Student: The target is a thioredoxin domain-containing protein from Agaricales.

Target sequence: MPIRITEGLVDPQALKNVPEQYLIFYSSIVDGRSWCPVPISSDCRDVEDLVRQTFGADESPSALIVYVGDRTEWKSPSSIFRAEPWNLTDIPTIIRLRNGAEEARLVEKDIAGGLAEFVKAE

Starting nanobody, numbered sequentially along the chain: QVQLQESGGGLVQAGGSLRLSCAASGTISKIYRTGWYRQAPGKERELVAGIYGDGTTNYADSVKGRFTISRDNAKNTVYLQMNSLKPEDTAVYYCAVIQFNEDNPLYLNRYWGQGTQVTVSS

Computed backbone of the complex, before any changes:
């Protein structure tokens, strides 16, 4: 399945109803850069390649990339993704869904070493 | 299409108060959140206060206890009461409204005002 990428600000509650099996939360920075804007250099860049490798084939589990907003929104304690239902504390974060709810998550530095096993544990 | 008009900015001495207003007009859908942002020269924009459709509020730590966000639904207006003002509060203050997207329930729509200058002299 091709990875689907959100094209605007997403309602966190609506993500419970998406058909994808995985949610991949990223932030974007002003100036049009998306994906691992700052300050995590190697973890973020390695995650992008790994995500495309893991979810990019037709046989791969379905995944939706969700932009959580720019850095200003994400750093704010009032960011809409830091509250229910996802309670994000870090980005990037990958969540496996079951029946529209979070079953498990991988965050930041744990993604690079753990993603292959994470998707197999289905 | 939503138009936002900020008012209430100006010059005030430290320790003083101002009340900003953000009046919404146009095609107004269900409100997800209204927020007040500020940007000082040479600084990144920051979210200082937000109020959700259910009345829940959030504040940046730098303004907690001094600023209060409130809403008058009959007037489609959100206020920021700013007390005990400091020179560090000097900035352009922007109102932003986030509404549910009626055509695509996955998404939200954000609209910005033009900003109002607040200058706090020492």

Tutor: All structures and effects on binding discussed here are computed predictions, not measurements.

Student: What does Leu108Asp, in the nanobody's CDR3, do?

Tutor: It is predicted to weaken binding greatly. Leu108 lies against target Leu9, Val10 and Asp11, with a backbone hydrogen bond to Leu9. The mutant cannot be placed reliably, perhaps because aspartate removes hydrophobic contact and brings negative charge near target Asp11.

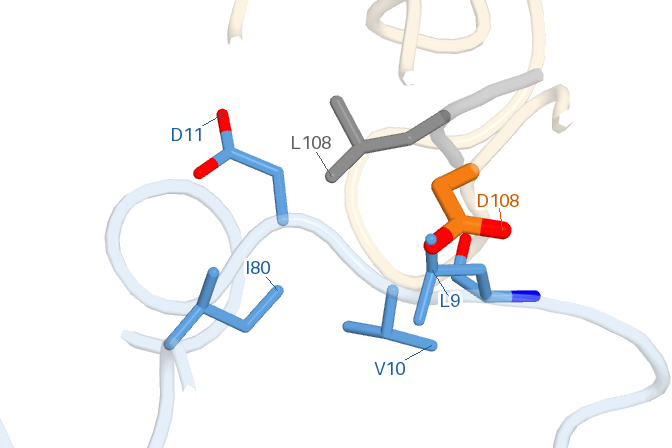
Leu108Asp overlaid on the earlier pose near target Leu9, Val10 and Asp11, with the old side chain gray, the new orange and target residues blue. Only one of the repeated predictions is pictured each time, with dashes for its possible hydrogen bonds; the discussion ignores those that don't recur across predictions.

Student: And Tyr52Phe in CDR2, with Leu108Ile?

Tutor: The predicted effect is strongly negative. Ile108 keeps leucine's contacts, but Phe52 lacks the hydroxyl that bonded to the target's Ser78 backbone and only grazes its Ile80. Binder Ile98 also loses target Leu9. Either change could be responsible.

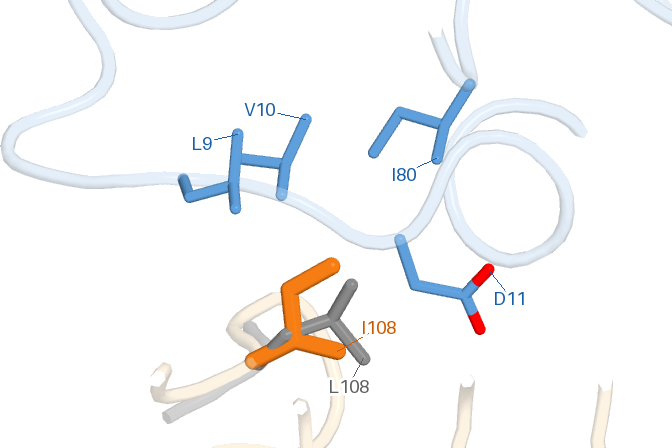
Leu108Ile beside target Leu9, Val10, Asp11 and Ile80.

Student: What about Leu106Ile with Leu108Lys, both in CDR3?

Tutor: The calculation heavily disfavors them. Both leucines touched target Val10 and made backbone hydrogen bonds to that stretch of loop. No dependable binding position emerges now, and the two effects cannot be separated.

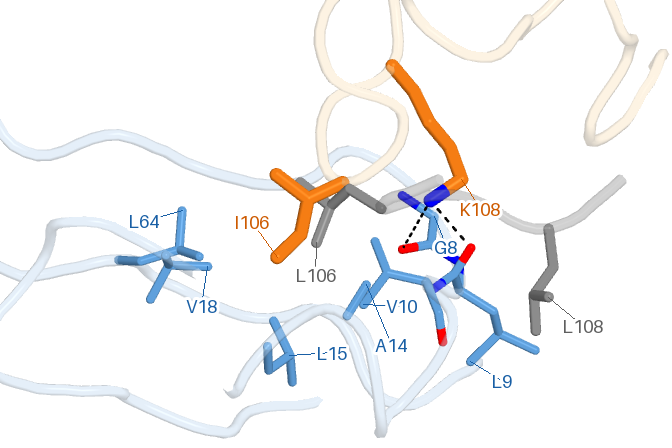
Leu106Ile and Leu108Lys near target Gly8, Leu9, Val10 and Ala14.

Student: How does Tyr52Trp fare with Phe100His in CDR3?

Tutor: The pair is predicted to strengthen binding and becomes the baseline. Trp52 trades tyrosine's hydrogen bond for broad ring contact with target Ser78, Ser79, Ile80 and Ala83. The polar His100 hydrogen-bonds to target Asp11, which phenylalanine only brushed. Both plausibly help, though neither appears alone.

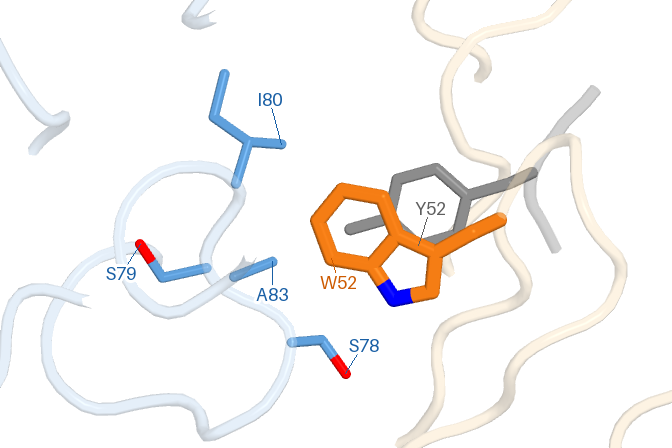
Tyr52Trp beside target Ser78, Ser79, Ile80 and Ala83.

Student: On that baseline, what of Tyr107Trp with Leu108Pro?

Tutor: Predicted binding is far weaker. Tyr107, also in CDR3, covered target Thr6, Gly8 and Val10 and bonded to the Glu7 backbone. The mutant's placement is uncertain. Proline lacks the amide hydrogen for backbone pairing, although the bulkier tryptophan may also contribute.

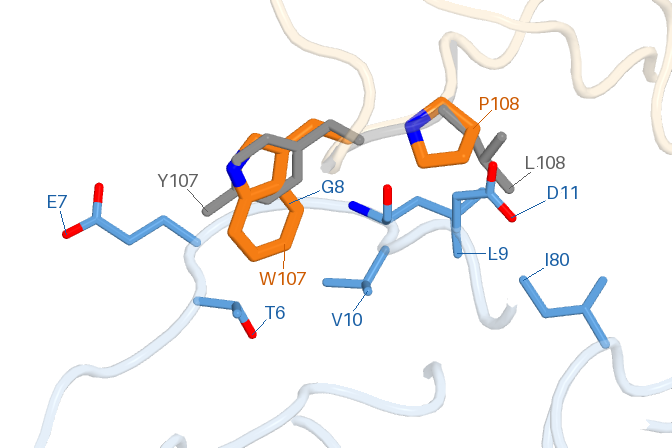
Tyr107Trp and Leu108Pro overlaid on the earlier pose, along target Thr6 to Asp11.

Student: And Leu108Tyr alone?

Tutor: It is strongly disfavored by the calculation, which finds no reliable arrangement. A rigid ring with a polar tip may fit poorly where leucine meets target Leu9 to Asp11.

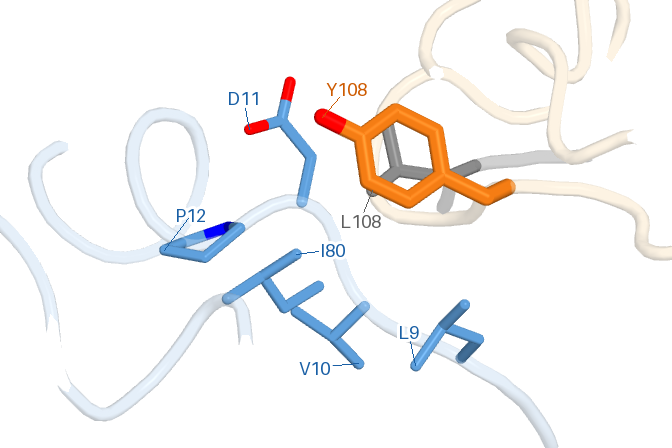
Leu108Tyr near target Leu9, Val10, Asp11 and Pro12.

Student: What happens with Tyr32Lys in CDR1?

Tutor: The predicted effect is positive, and this mutant is the new baseline. Tyrosine rested on target Pro12 and Ile80, whereas lysine reaches target Asp11 and forms a salt bridge. Charge pairing seems worth more here than the ring's contacts. Binder Gly50 also gains a backbone hydrogen bond to target Ser78.

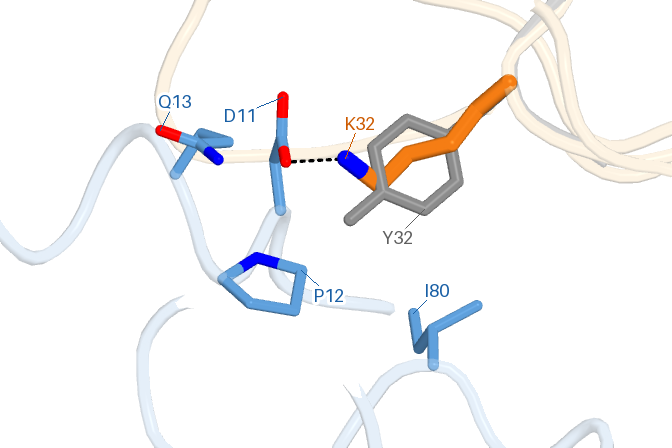
Tyr32Lys near target Asp11, Pro12, Gln13 and Ile80.

Student: How about Ile98Arg in CDR3?

Tutor: It is predicted to weaken binding sharply. Arginine still touches target Leu9, but binder Tyr107 loses its bond to target Glu7, and binder Arg110 loses close contact with target Leu9 and Glu73. A long, charged side chain at this hydrophobic spot may unsettle its neighbors.

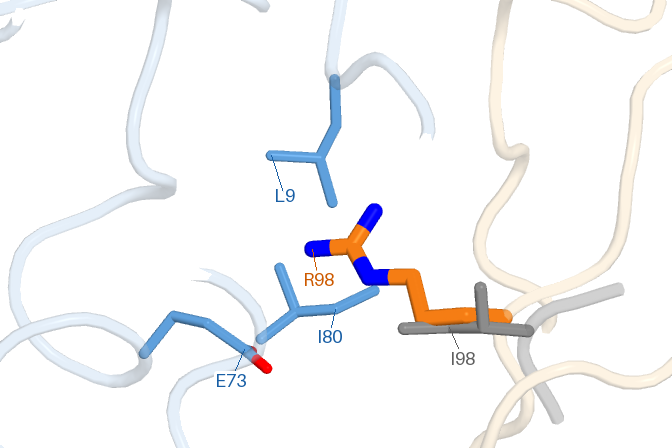
Ile98Arg near target Leu9, Glu73 and Ile80.

Student: And Tyr107Phe with Leu108Ser?

Tutor: The calculation is firmly against them and yields no trustworthy complex. Phenylalanine lacks the hydroxyl for bonding to target Glu7, and serine offers little to cover target Leu9 and Val10. Either loss may matter.

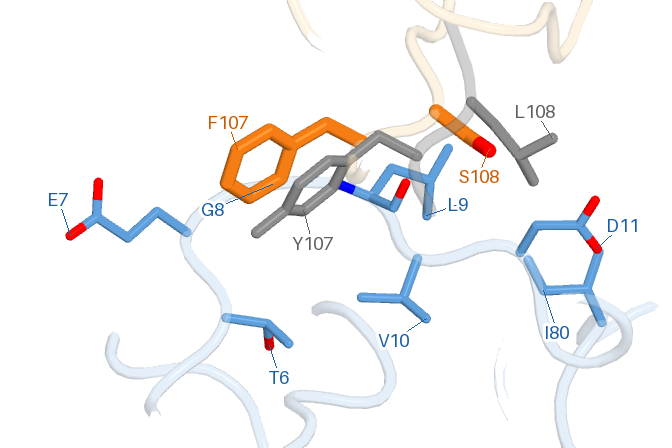
Tyr107Phe and Leu108Ser overlaid on the earlier pose, along target Thr6 to Asp11.

Student: What if Tyr107Phe comes with Arg33His in CDR1?

Tutor: The predicted effect is very negative. Phe107 keeps the ring contacts but loses the Glu7 bond. Arg33 formed a salt bridge with target Glu73 and bonded to the Ser78 backbone, while the shorter, mostly neutral histidine merely touches Ser78. Binder framework Tyr37 also loses target Thr72 and Glu73, so the damage spans both patches.

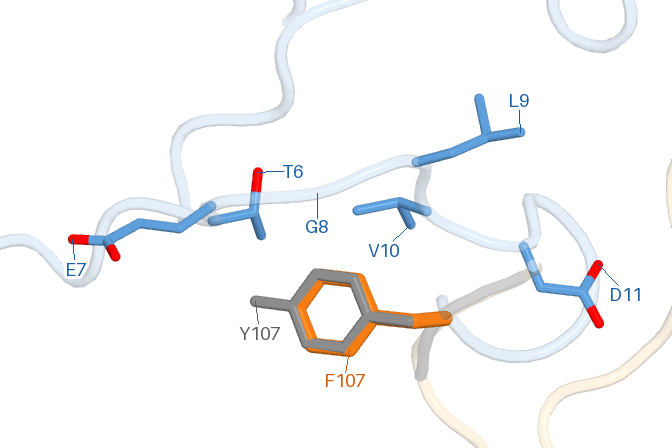
Tyr107Phe along target Thr6 to Asp11.

Student: What about Leu108Phe with Arg110Tyr, in CDR3?

Tutor: Binding is predicted to weaken greatly. Phe108 keeps leucine's contacts and adds target Pro12 and Ile80, but binder Lys32 loses its salt bridge. Tyr110 replaces arginine's salt bridge to target Glu73 with a hydrogen bond. The lost charge pairs may outweigh the added surface.

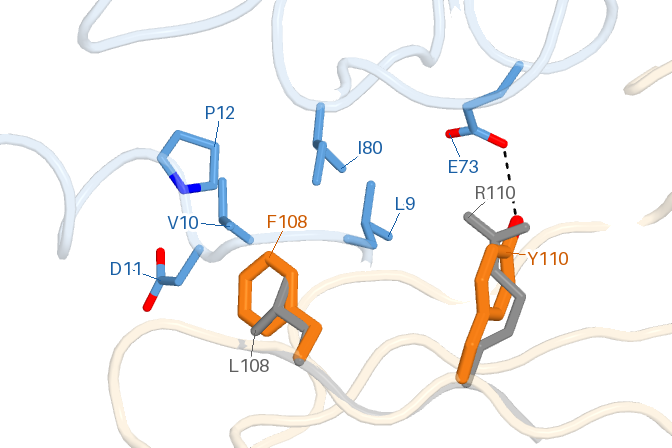
Leu108Phe and Arg110Tyr near target Leu9, Asp11, Pro12, Glu73 and Ile80.

Student: And Leu108Arg?

Tutor: The calculation strongly disfavors it and cannot settle on a binding position. Although target Asp11 is close, a positive charge seems no substitute for leucine's hydrophobic fit against target Leu9 and Val10.

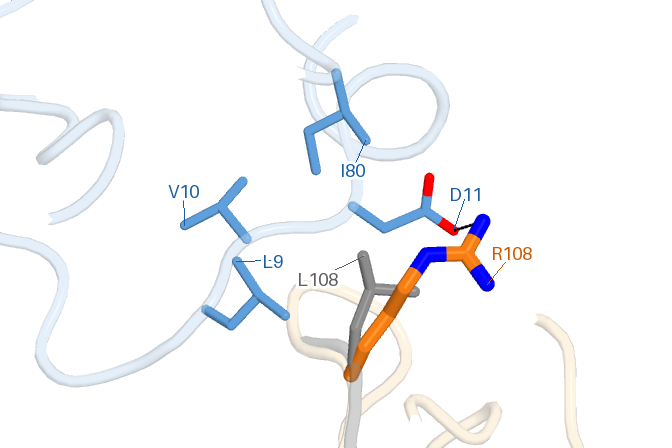
Leu108Arg near target Leu9, Val10, Asp11 and Ile80.

Student: How does Leu106Asn do?

Tutor: It is predicted to weaken binding. The backbone bond to target Asp11 survives and asparagine touches target Ala14, but binder Tyr107 loses target Thr6 and binder Arg110 loses target Leu9, while gaining a salt bridge to target Asp70. The polar side chain may shift CDR3, though these mixed contacts give no clear cause.

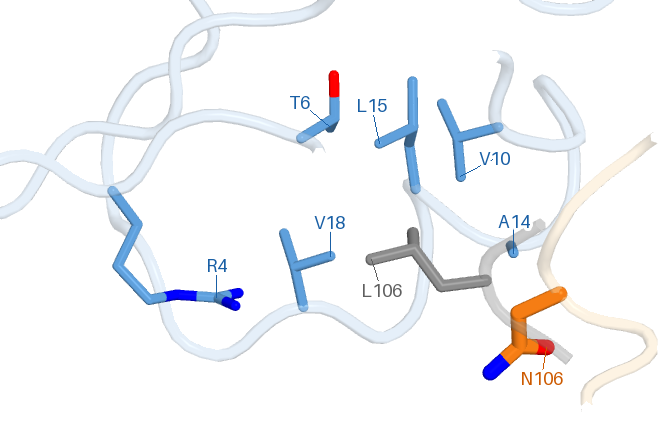
Leu106Asn near target Thr6, Val10, Ala14 and Leu15.

Student: What does Leu108Phe do alone?

Tutor: Its predicted effect is strongly negative. The ring keeps the backbone bond and reaches target Pro12 and Ile80, but leaves Val10. The salt bridge from binder Lys32 to target Asp11 disappears again, suggesting that extra bulk here disturbs neighboring interactions.

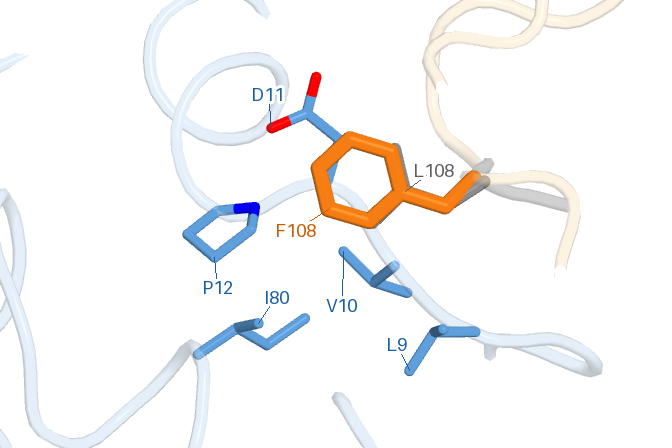
Leu108Phe beside target Leu9, Val10, Asp11, Pro12 and Ile80.

Student: And Arg33Tyr with Tyr107Leu?

Tutor: They are heavily disfavored by the calculation. Tyr33 makes no lasting contact, and Leu107 keeps target Gly8 and Val10 but loses Thr6 and the Glu7 bond. Binder Tyr37 again leaves target Glu73, hinting that Arg33 helps organize that patch, although both Arg33 mutants also alter Tyr107.

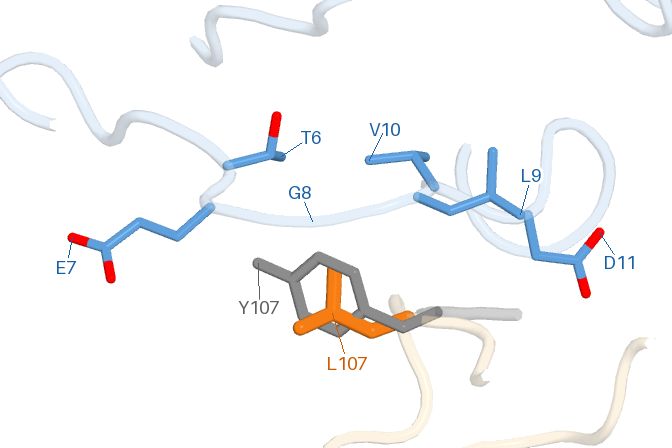
Tyr107Leu along target Thr6 to Asp11.

Student: What of Tyr59Arg in CDR2, with Leu108Lys?

Tutor: Predicted binding falls steeply, with no reliable placement. Tyr59 only skimmed target Pro77, so losing leucine's fit against target Leu9 to Asp11 is the likelier cause, though this pair cannot prove it.

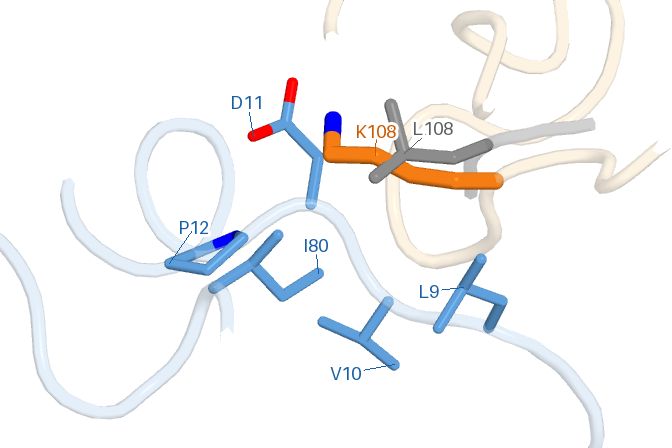
Leu108Lys overlaid on the earlier pose near target Leu9, Val10 and Asp11.

Student: How about Pro105Phe with Arg110Asn, both in CDR3?

Tutor: The predicted effect is large and negative. Residue 105 has only glancing contact with target Asp11 and Ala14 either way. Short, neutral Asn110 gives up target Leu9 and the Glu73 salt bridge. That loss probably matters, but removing proline could also reshape the loop.

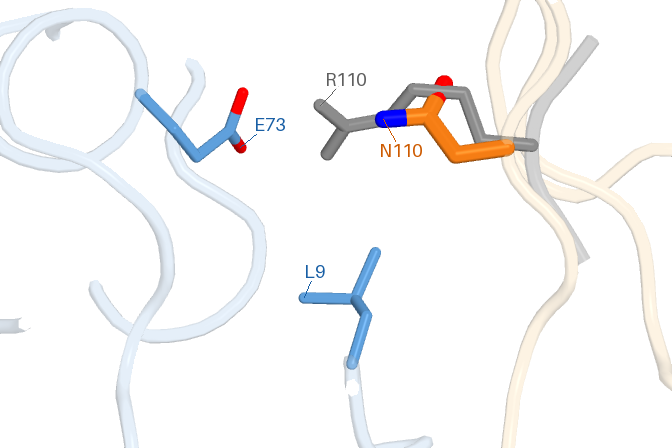
Arg110Asn near target Leu9 and Glu73.

Student: And Asn58Ser in CDR2?

Tutor: Predicted binding is essentially unchanged, so the baseline stays. Asparagine's contacts with target Pro77 and Ser78 give way to a hydrogen bond with Ser78, while binder Trp52 loses target Ser79 and Ile80. The gains and losses may cancel.

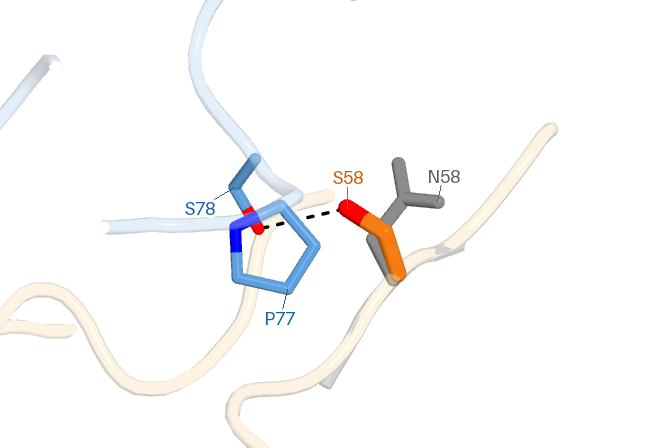
Asn58Ser beside target Pro77 and Ser78.

Student: Which design is best overall?

Tutor: The one carrying Tyr32Lys, Tyr52Trp and Phe100His. It is predicted to bind far better than the starting nanobody, with a confidently modelled interface.

Final sequence: QVQLQESGGGLVQAGGSLRLSCAASGTISKIKRTGWYRQAPGKERELVAGIWGDGTTNYADSVKGRFTISRDNAKNTVYLQMNSLKPEDTAVYYCAVIQHNEDNPLYLNRYWGQGTQVTVSS

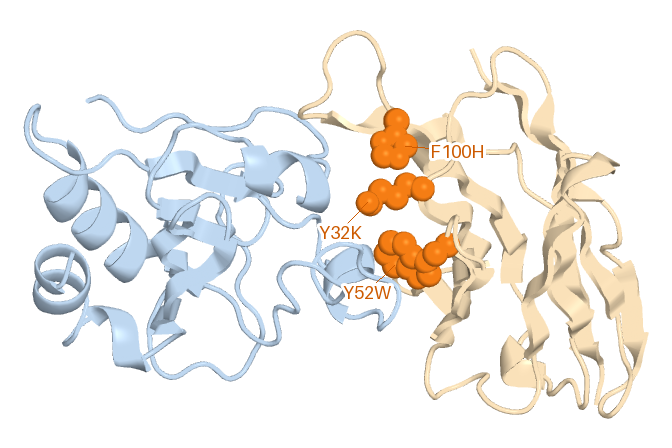
The whole final complex, with the target pale blue, the binder pale orange and side chains that differ from the start as orange spheres.

Student: What does this target want from a binder?

Tutor: Along target Thr6 to Asp11, the predictions favor a CDR3 that pairs backbone to backbone through Leu106 and Leu108, with Tyr107 supplying a ring and a hydrogen bond, and hydrophobic Ile98 against target Leu9. Leucine's size and shape seem especially important at 108, where every mutant fares far worse, even the isoleucine one, though that includes a second change.

The target's acidic residues favor positive or hydrogen-bonding partners: Lys32 and His100 for Asp11, and Arg33, Arg110 and Tyr37 for Glu73. Framework Glu44 and Arg45 add salt bridges, to target Arg71 and Lys75 and to target Asp70 respectively, though no mutant probes them. Target Ser78 to Ala83 suits a broad aromatic such as Trp52, while binder position 58 accepts either small polar residue tried.

The predictions argue against charge or rings at binder position 108, arginine at 98, asparagine at 106, and combinations that sacrifice Tyr107's hydrogen bond or the salt bridges to target Glu73.